Biochemist: An arginine stands out from a strand at this site on the target, a Cyanovirin-N domain-containing protein from Mortierella. The binder is a nanobody, numbered sequentially along its chain.

The target sequence is MSGNFSQTSNRITLVDGHILSAHCRKANGEWNESKIDLNDFIGNEDGSFEWNGVNFSQTARDTSLLLGDEAKIVADLQSRDQHLKKSTLNLDERITNVDGRLVFGEF

The starting binder is QVQLVESGGALVQPGGSLRLSCAASGFTSSRGIVRWYRQAPGKEREWVAGMAVRSGYKSYEDSVKGRFTISRDDARNTVYLQMNSLKPEDTAVYYCNVYSRRDYWGQGTQVTVSS

Co-folded model of the target and the binder:
Amino acid sequence: MSGNFSQTSNRITLVDGHILSAHCRKANGEWNESKIDLNDFIGNEDGSFEWNGVNFSQTARDTSLLLGDEAKIVADLQSRDQHLKKSTLNLDERITNVDGRLVFGEF
Amino acid sequence: QVQLVESGGALVQPGGSLRLSCAASGFTSSRGIVRWYRQAPGKEREWVAGMAVRSGYKSYEDSVKGRFTISRDDARNTVYLQMNSLKPEDTAVYYCNVYSRRDYWGQGTQVTVSS
């Protein structure tokens, strides 16, 4: 089972365009502040966000959060043909709140 | 309408067992954190057990470790608390809670452990 950190977290922010920060709810009902660097596991594949890549922010412009039922990032990513392509990635696919800590992983 | 409904509370002798149920309707608890609380007469509501559904992480208050088990049935959208080796001090109203963007609370089910 993967993801859905945003269902159990609040105060979700993006720092410097690549550091995800949230207050994550624990199983005992307390809150813990946690941060995770999206550059460690998100890349840019020809203008599209790619899980299991790295350093997407180096070729991104205007990276922001889109918070709804799911937490997404949106950015203009540089493609191989030098165009900027708007791309969206659903962070809830792979980021999990593990008892107050943000964790990346496929499940 | 969104609700949590607890059931399974009963009068039981010390050493007995009960399984409490908490059915969610109008939303799914599958992306949330599910928890059980209890409130004894004259006391504040206290946390008993919790489970982060996606990760499978479970945690228990010290006095119930090894005796109580929290679990969830995805097909029935229902949370359980299996209570074994019950003691008089476990007597309380048991409340189900789910956190998924906000807190959802049930109205409680009475558990009485008495000779």
């Amino acid at each position: 089972m993967s993801g859905n950190f945003s269902q159990t977290s609040n105060r979700i922010t993006l720092v410097d365009g690549h550091i995800l920060s949230a207050h994550c709810r624990k199983a005992n009902g307390e809150w813990n502040e946690s941060k995770i660097d999206l550059n460690d596991f998100i890349g840019n594949e020809d203008g599209s966000f790619e899980w299991n890549g790295v350093n997407f922010s180096q070729t991104a412009r205007d990276t922001s959060l889109l918070l709804g039922d799911e937490a997404k990032i949106v950015a203009d990513l540089q493609s191989r043909d030098q165009h900027l392509k708007k791309s969206t990635l659903n962070l809830d696919e792979r980021i999990t709140n593990v008892d107050g800590r943000l964790v990346f992983g496929e499940f | 309408q969104v609700q949590l409904v607890e059931s399974g509370g009963a009068l039981v002798q010390p050493g007995g067992s009960l399984r409490l149920s908490c059915a969610a309707s109008g939303f799914t608890s599958s992306r949330g954190i599910v928890r059980w609380y209890r409130q004894a007469p004259g006391k504040e509501r206290e946390w008993v057990a919790g489970m982060a559904v996606r990760s499978g992480y479970k945690s228990y208050e010290d006095s119930v470790k090894g005796r109580f088990t929290i679990s969830r049935d995805d097909a029935r959208n229902t949370v359980y608390l299996q209570m074994n080796s019950l003691k008089p001090e476990d007597t309380a109203v048991y409340y189900c809670n789910v956190y998924s963007r906000r807190d959802y609370w049930g109205q409680g089910t009475q558990v009485t452990v008495s000779s």

Structural biologist: All the structures and effects here come from computational prediction, not measurement. That arginine is the target's Arg25, which meets the binder's Ile33, Tyr99 and Asp103.

Biochemist: What happens to binding with Gly32 to Tyr and Tyr57 to Arg in the binder?

Structural biologist: It likely drops sharply. In the baseline, Gly32 in CDR1 only grazes the target's Thr8, while Tyr57 in CDR2 lies against the target's Ala27 and Asp99 and hydrogen-bonds to the latter. The candidate has no reliable pose, so I can't blame either replacement alone.

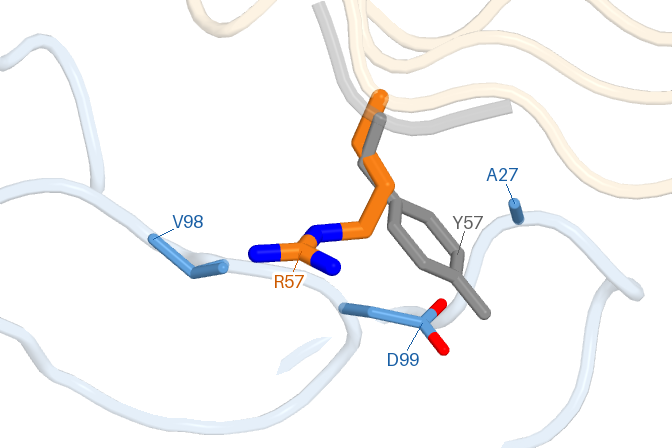
Tyr57 to Arg, overlaid on the baseline pose near Ala27, Val98 and Asp99, with the old side chain gray, the new one orange and target residues blue. In every panel, a dashed line is a polar contact in that particular model; the discussion ignores those that don't recur across predictions.

Biochemist: How would you classify Tyr57 to Lys with Ser100 to Pro?

Structural biologist: Strongly detrimental to predicted affinity, with no trustworthy placement. Lysine lacks the aromatic ring, and proline could stiffen CDR3 where Ser100 hydrogen-bonds to the target's Gln7. Either might matter.

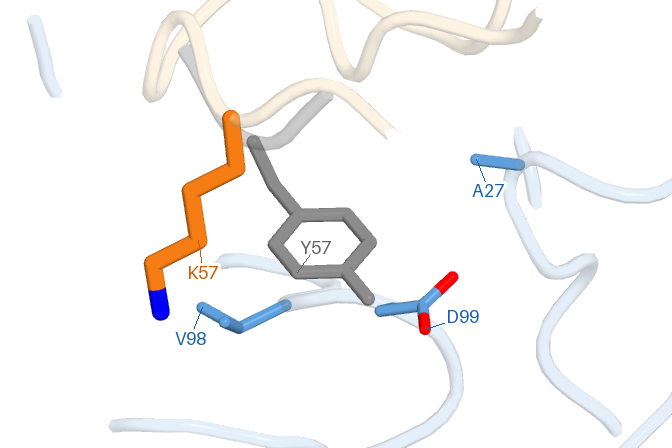
Tyr57 to Lys, overlaid on the baseline pose near the target's Ala27, Val98 and Asp99.

Biochemist: What would you anticipate from Ile33 to Val, Tyr57 to Phe and Arg101 to Ser?

Structural biologist: A steep predicted decline. Baseline Ile33 rests on the target's Thr8 and Arg25, and Arg101 in CDR3 hydrogen-bonds to its Ser6, Gln7, Gly68 and Asp69. Both side chains shrink and position 57 loses its hydroxyl, but without a dependable pose the cause stays open.

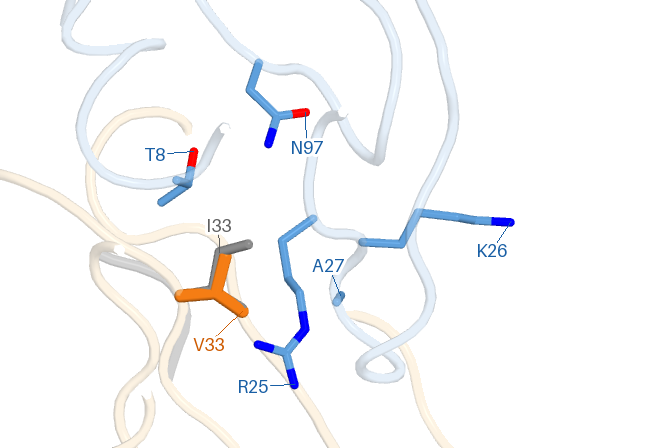
Ile33 to Val, overlaid on the baseline pose near the target's Thr8, Arg25 and Ala27.

Biochemist: Tell me what Tyr57 to Ser alone does to affinity.

Structural biologist: It is predicted to lower it. The contacts with the target's Ala27 and Asp99 disappear. Serine has a hydroxyl too, but is presumably too short to reach.

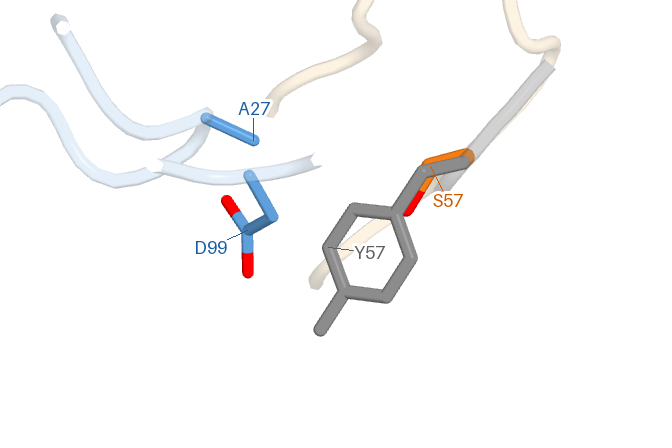
Tyr57 to Ser beside the target's Ala27 and Asp99.

Biochemist: What happens to binding with Ser55 to Gln?

Structural biologist: It likely goes up. This CDR2 serine only brushes the target's Thr96. Glutamine settles against that threonine and hydrogen-bonds to the backbone of Asn97, so its longer polar side chain seems to span the gap. This candidate becomes the baseline.

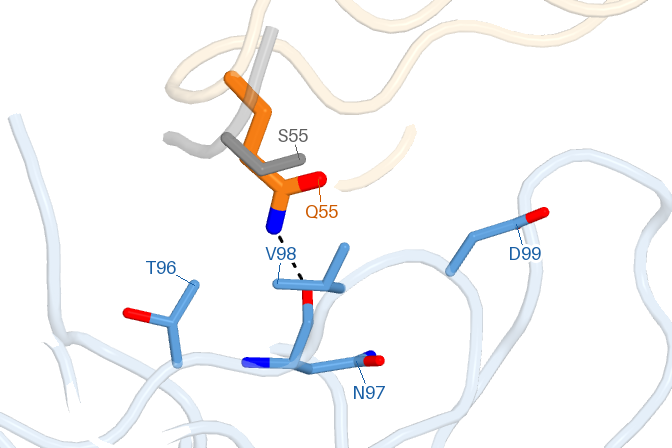
Ser55 to Gln beside the target's Thr96 and Asn97.

Biochemist: Is Arg31 to Glu enhancing, neutral or detrimental?

Structural biologist: Detrimental, by prediction. Glutamate at this CDR1 position still contacts the target's Asn4 and Gln7, but the salt bridge to Asp69 goes. The binder's Arg101 gains contacts with Asp69, apparently too little to compensate in this setting.

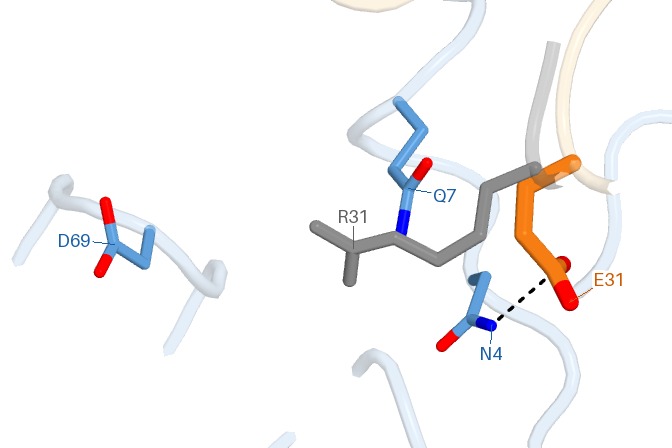
Arg31 to Glu near the target's Asn4, Gln7 and Asp69.

Biochemist: If you tried Tyr57 to Ile, what would you expect?

Structural biologist: A decline in modelled binding. Isoleucine only skims the target's Ala27, Val98 and Asp99 and cannot supply the hydrogen bond, although the binder's Ile33 now reaches Ala27. A greasy side chain alone seems insufficient here.

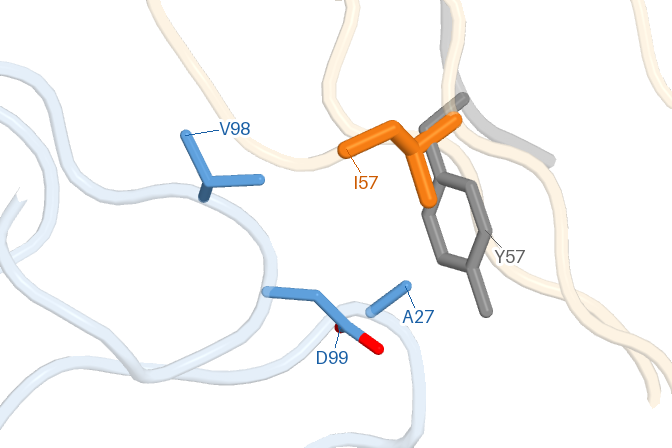
Tyr57 to Ile beside the target's Ala27, Val98 and Asp99.

Biochemist: What do Arg31 to Glu, Ala52 to Ile and Gln55 to Ser together do to affinity?

Structural biologist: They lower it in the prediction. Ile52 in CDR2 reaches the target's Ala27 and Asp99, where alanine has no lasting contact, and Arg101 gains hydrogen bonds. But position 31 loses its salt bridge and position 55 its hold on Thr96 and Asn97. Each of those two replacements is unfavorable alone, so Ile52 is hard to judge.

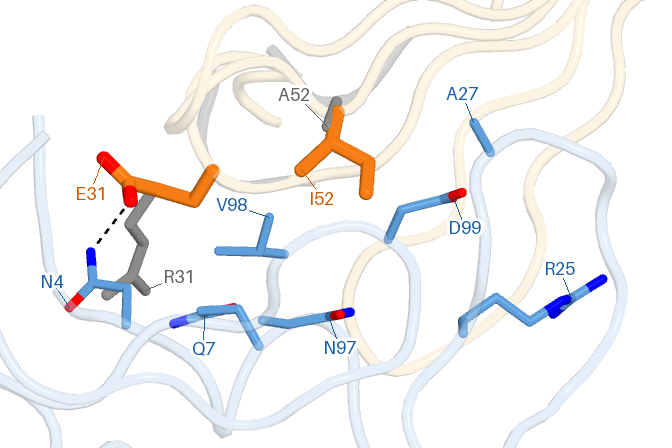
Arg31 to Glu and Ala52 to Ile, with the target's Asn4, Gln7, Ala27 and Asp99.

Biochemist: What happens to binding with Arg35 to Met and Ser100 to Arg?

Structural biologist: It likely goes up. Arg35 in CDR1 sits close to the target's Arg25, positive against positive. Neutral methionine plausibly relieves that repulsion, though of the contacts with Ala27, Asn28 and Gly29 it keeps only the last. Arg100 preserves the hydrogen bond to Gln7, Arg31 gains a salt bridge to the target's Glu70, and both Arg31 and Arg54 add hydrogen bonds to Asn4. I can't divide the credit, and both replacements enter the baseline.

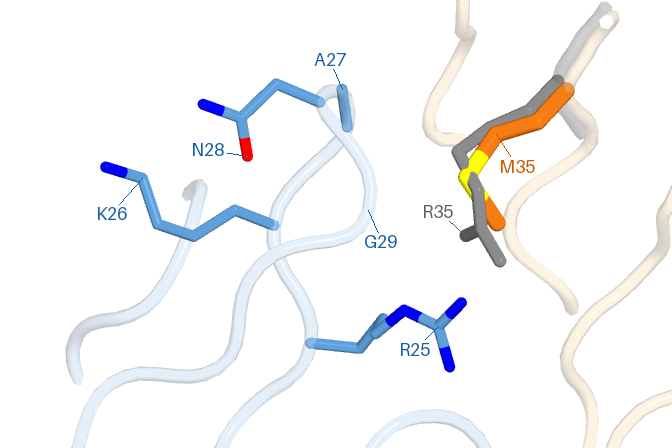
Arg35 to Met near the target's Arg25, Ala27, Asn28 and Gly29.

Biochemist: How would you classify Arg101 to Glu?

Structural biologist: Severely detrimental in the model. The backbone-to-backbone hydrogen bond with the target's Gln7 survives, but the packing there, the bond to Gly68 and the salt bridge to Asp69 vanish. Arg31 also lets go of Asn4 and Glu70, despite some new contacts elsewhere. That acidic target loop probably repels a glutamate at 101.

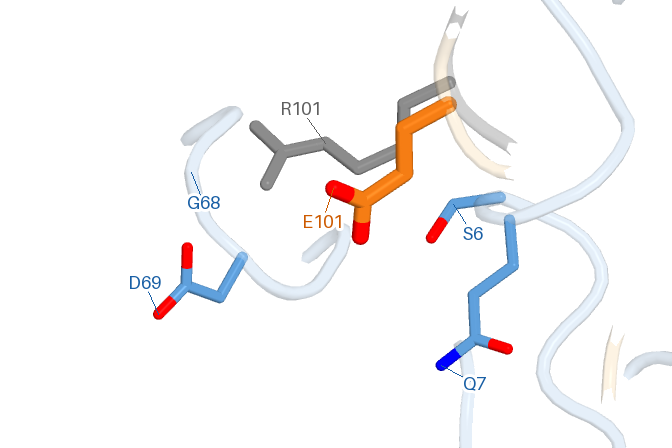
Arg101 to Glu near the target's Gln7, Gly68 and Asp69.

Biochemist: What would you anticipate from Arg31 to Lys, Gly50 to Asn and Arg100 to Thr?

Structural biologist: A large predicted decline, with no credible pose. Lysine keeps the charge but may not reproduce arginine's bonds to the target's Asn4, Asp69 and Glu70. Asparagine adds bulk where Gly50 in CDR2 grazes Ala27, and threonine shortens a partner of Gln7. Their effects can't be separated.

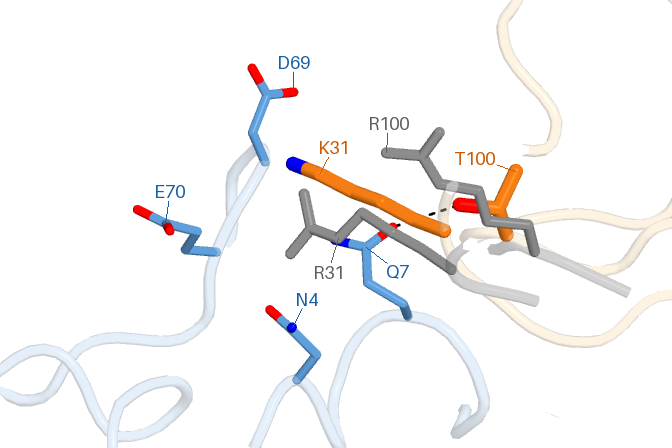
Arg31 to Lys and Arg100 to Thr, with the target's Asn4, Gln7, Asp69 and Glu70.

Biochemist: Tell me what Arg31 to Ser with Gly50 to Tyr does to affinity.

Structural biologist: It is expected to lower it greatly, again without a settled pose. Serine can't make Arg31's salt bridges, and a ring at 50 may not fit beside the target's Ala27. Both candidates that enlarge Gly50 fare badly, but both also alter position 31.

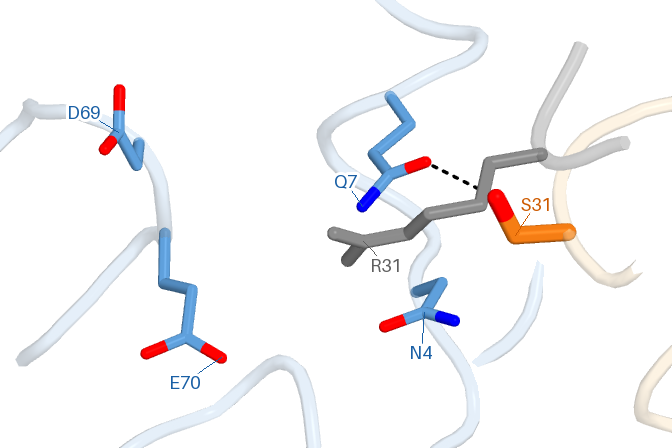
Arg31 to Ser near the target's Asn4, Gln7, Asp69 and Glu70.

Biochemist: What happens to binding with Arg31 to Glu, Gly32 to Ala and Ile33 to Leu?

Structural biologist: It likely goes up. Glu31 contacts the target's Asn4 and Gln7 without the salt bridges, and Arg101 loses its own to Asp69. Ala32 makes no steady contact, while Leu33 covers Thr8 and Arg25 as isoleucine does. In CDR2, Arg54 trades Asn4 for the target's Gly3 backbone and Phe107, and Tyr57 gains Val98. A subtle reseating may explain the gain, since Glu31 alone is unfavorable in an earlier baseline. All three replacements carry forward.

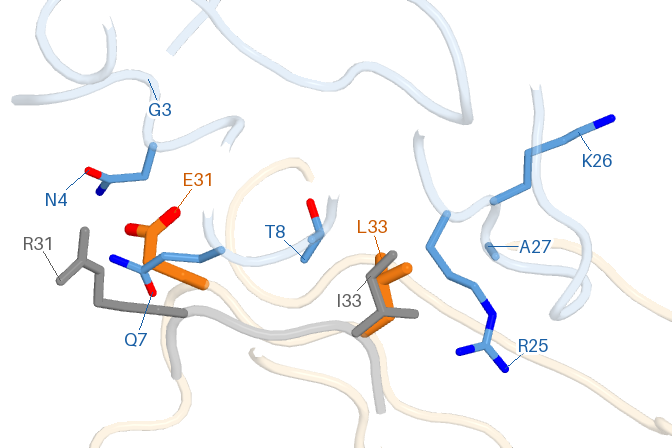
Arg31 to Glu and Ile33 to Leu, with the target's Asn4, Gln7, Thr8 and Arg25.

Biochemist: Is Ala52 to Ile, by itself, enhancing, neutral or detrimental?

Structural biologist: Heavily detrimental, as predicted. Isoleucine reaches the target's Asp99, and Met35 gains Ala27. However, Tyr57 loses Val98 and its bond to the Asp99 backbone, and Arg54 loses its bond to Gly3. The added bulk seems to displace more useful neighbors.

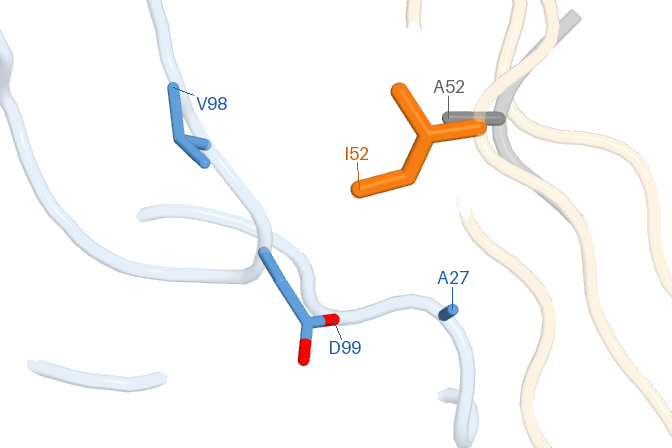
Ala52 to Ile beside the target's Ala27, Val98 and Asp99.

Biochemist: If you tried Leu33 to Ile, what would you expect?

Structural biologist: Weaker computed binding. Isoleucine keeps the target's Thr8 and Arg25 and even adds Lys26, yet Arg54, Gln55 and Tyr57 each lose a hydrogen bond to the target's backbone. Branching nearer the main chain may shift how CDR2 sits. This isolates leucine as the preferred isomer in this baseline.

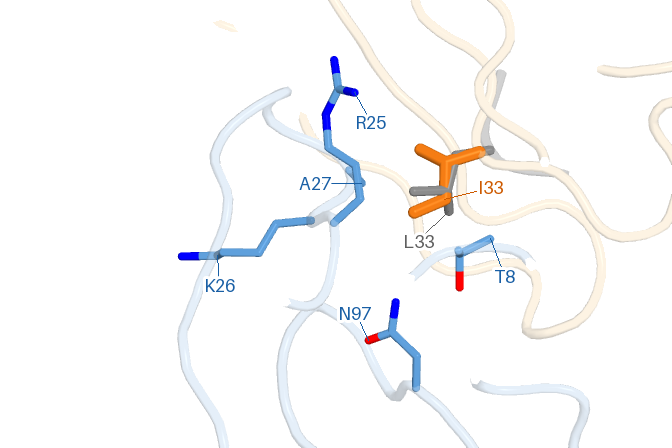
Leu33 to Ile beside the target's Thr8, Arg25 and Lys26.

Biochemist: What does Val34 to Phe do to affinity?

Structural biologist: It lowers it substantially in the prediction. Neither side chain at this CDR1 position stays in contact with the target, yet Arg54 loses the target's Met1 and Gln55 its bond to Asn97. Direct contacts don't explain this, though the ring may disturb the nanobody's own packing.

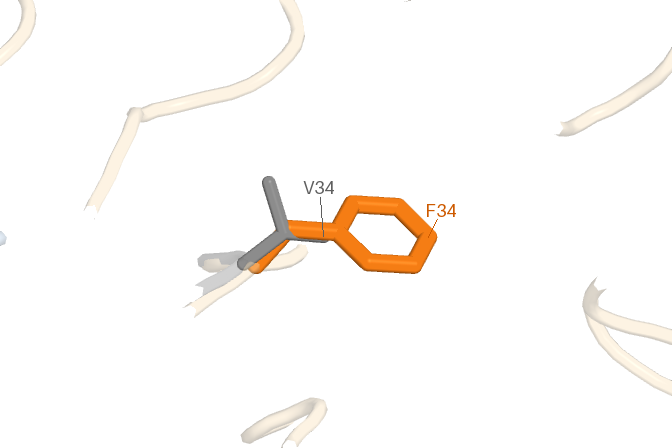
Val34 to Phe, with no target residue close enough to be drawn.

Biochemist: Which design comes out best overall?

Structural biologist: The one carrying Arg31 to Glu, Gly32 to Ala, Ile33 to Leu, Arg35 to Met, Ser55 to Gln and Ser100 to Arg. It has a confidently modelled interface and is predicted to bind far better than the start.

Its sequence is QVQLVESGGALVQPGGSLRLSCAASGFTSSEALVMWYRQAPGKEREWVAGMAVRQGYKSYEDSVKGRFTISRDDARNTVYLQMNSLKPEDTAVYYCNVYRRRDYWGQGTQVTVSS

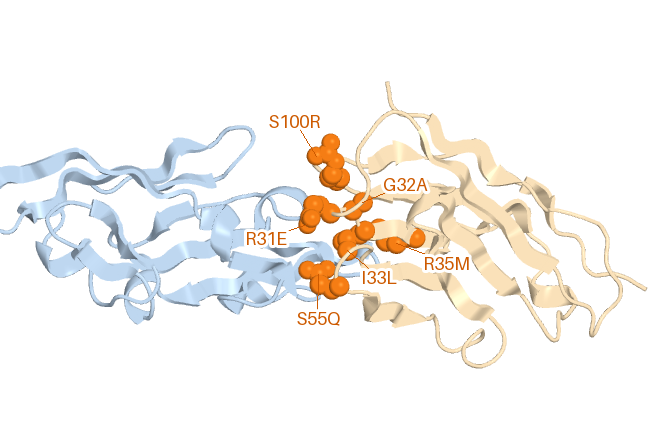
The final complex, with the target pale blue, the binder pale orange and side chains that differ from the start as orange spheres.

Biochemist: So what does this target want from a binder?

Structural biologist: The predictions favor tyrosine at binder position 57, against the target's Ala27, Val98 and Asp99, and glutamine at 55, reaching the Asn97 backbone. They favor arginine at 101, beside Gln7 and Asp69, and leucine at 33, over Thr8 and Arg25. Neutral Met35 and Arg100 are supported only as a pair, and Glu31 only alongside Ala32 and Leu33.

The binder's Trp47, Arg54, Tyr99 and Asp103 also carry the modelled interface, though none is varied. Trp47 meets the target's Ala27 and Asn28, Arg54 its N-terminus and Phe107, and Tyr99 its Thr8, Arg25 and Trp31, while Asp103 forms a salt bridge with Arg25.

The predictions argue against an acid at 101, smaller side chains at 57, and extra bulk at 34 or 52. More tentatively, they discourage enlarging Gly50 or placing a positive charge near the target's Arg25. An added contact appears to be a poor trade when it costs CDR2 its hydrogen bonds to the target's backbone.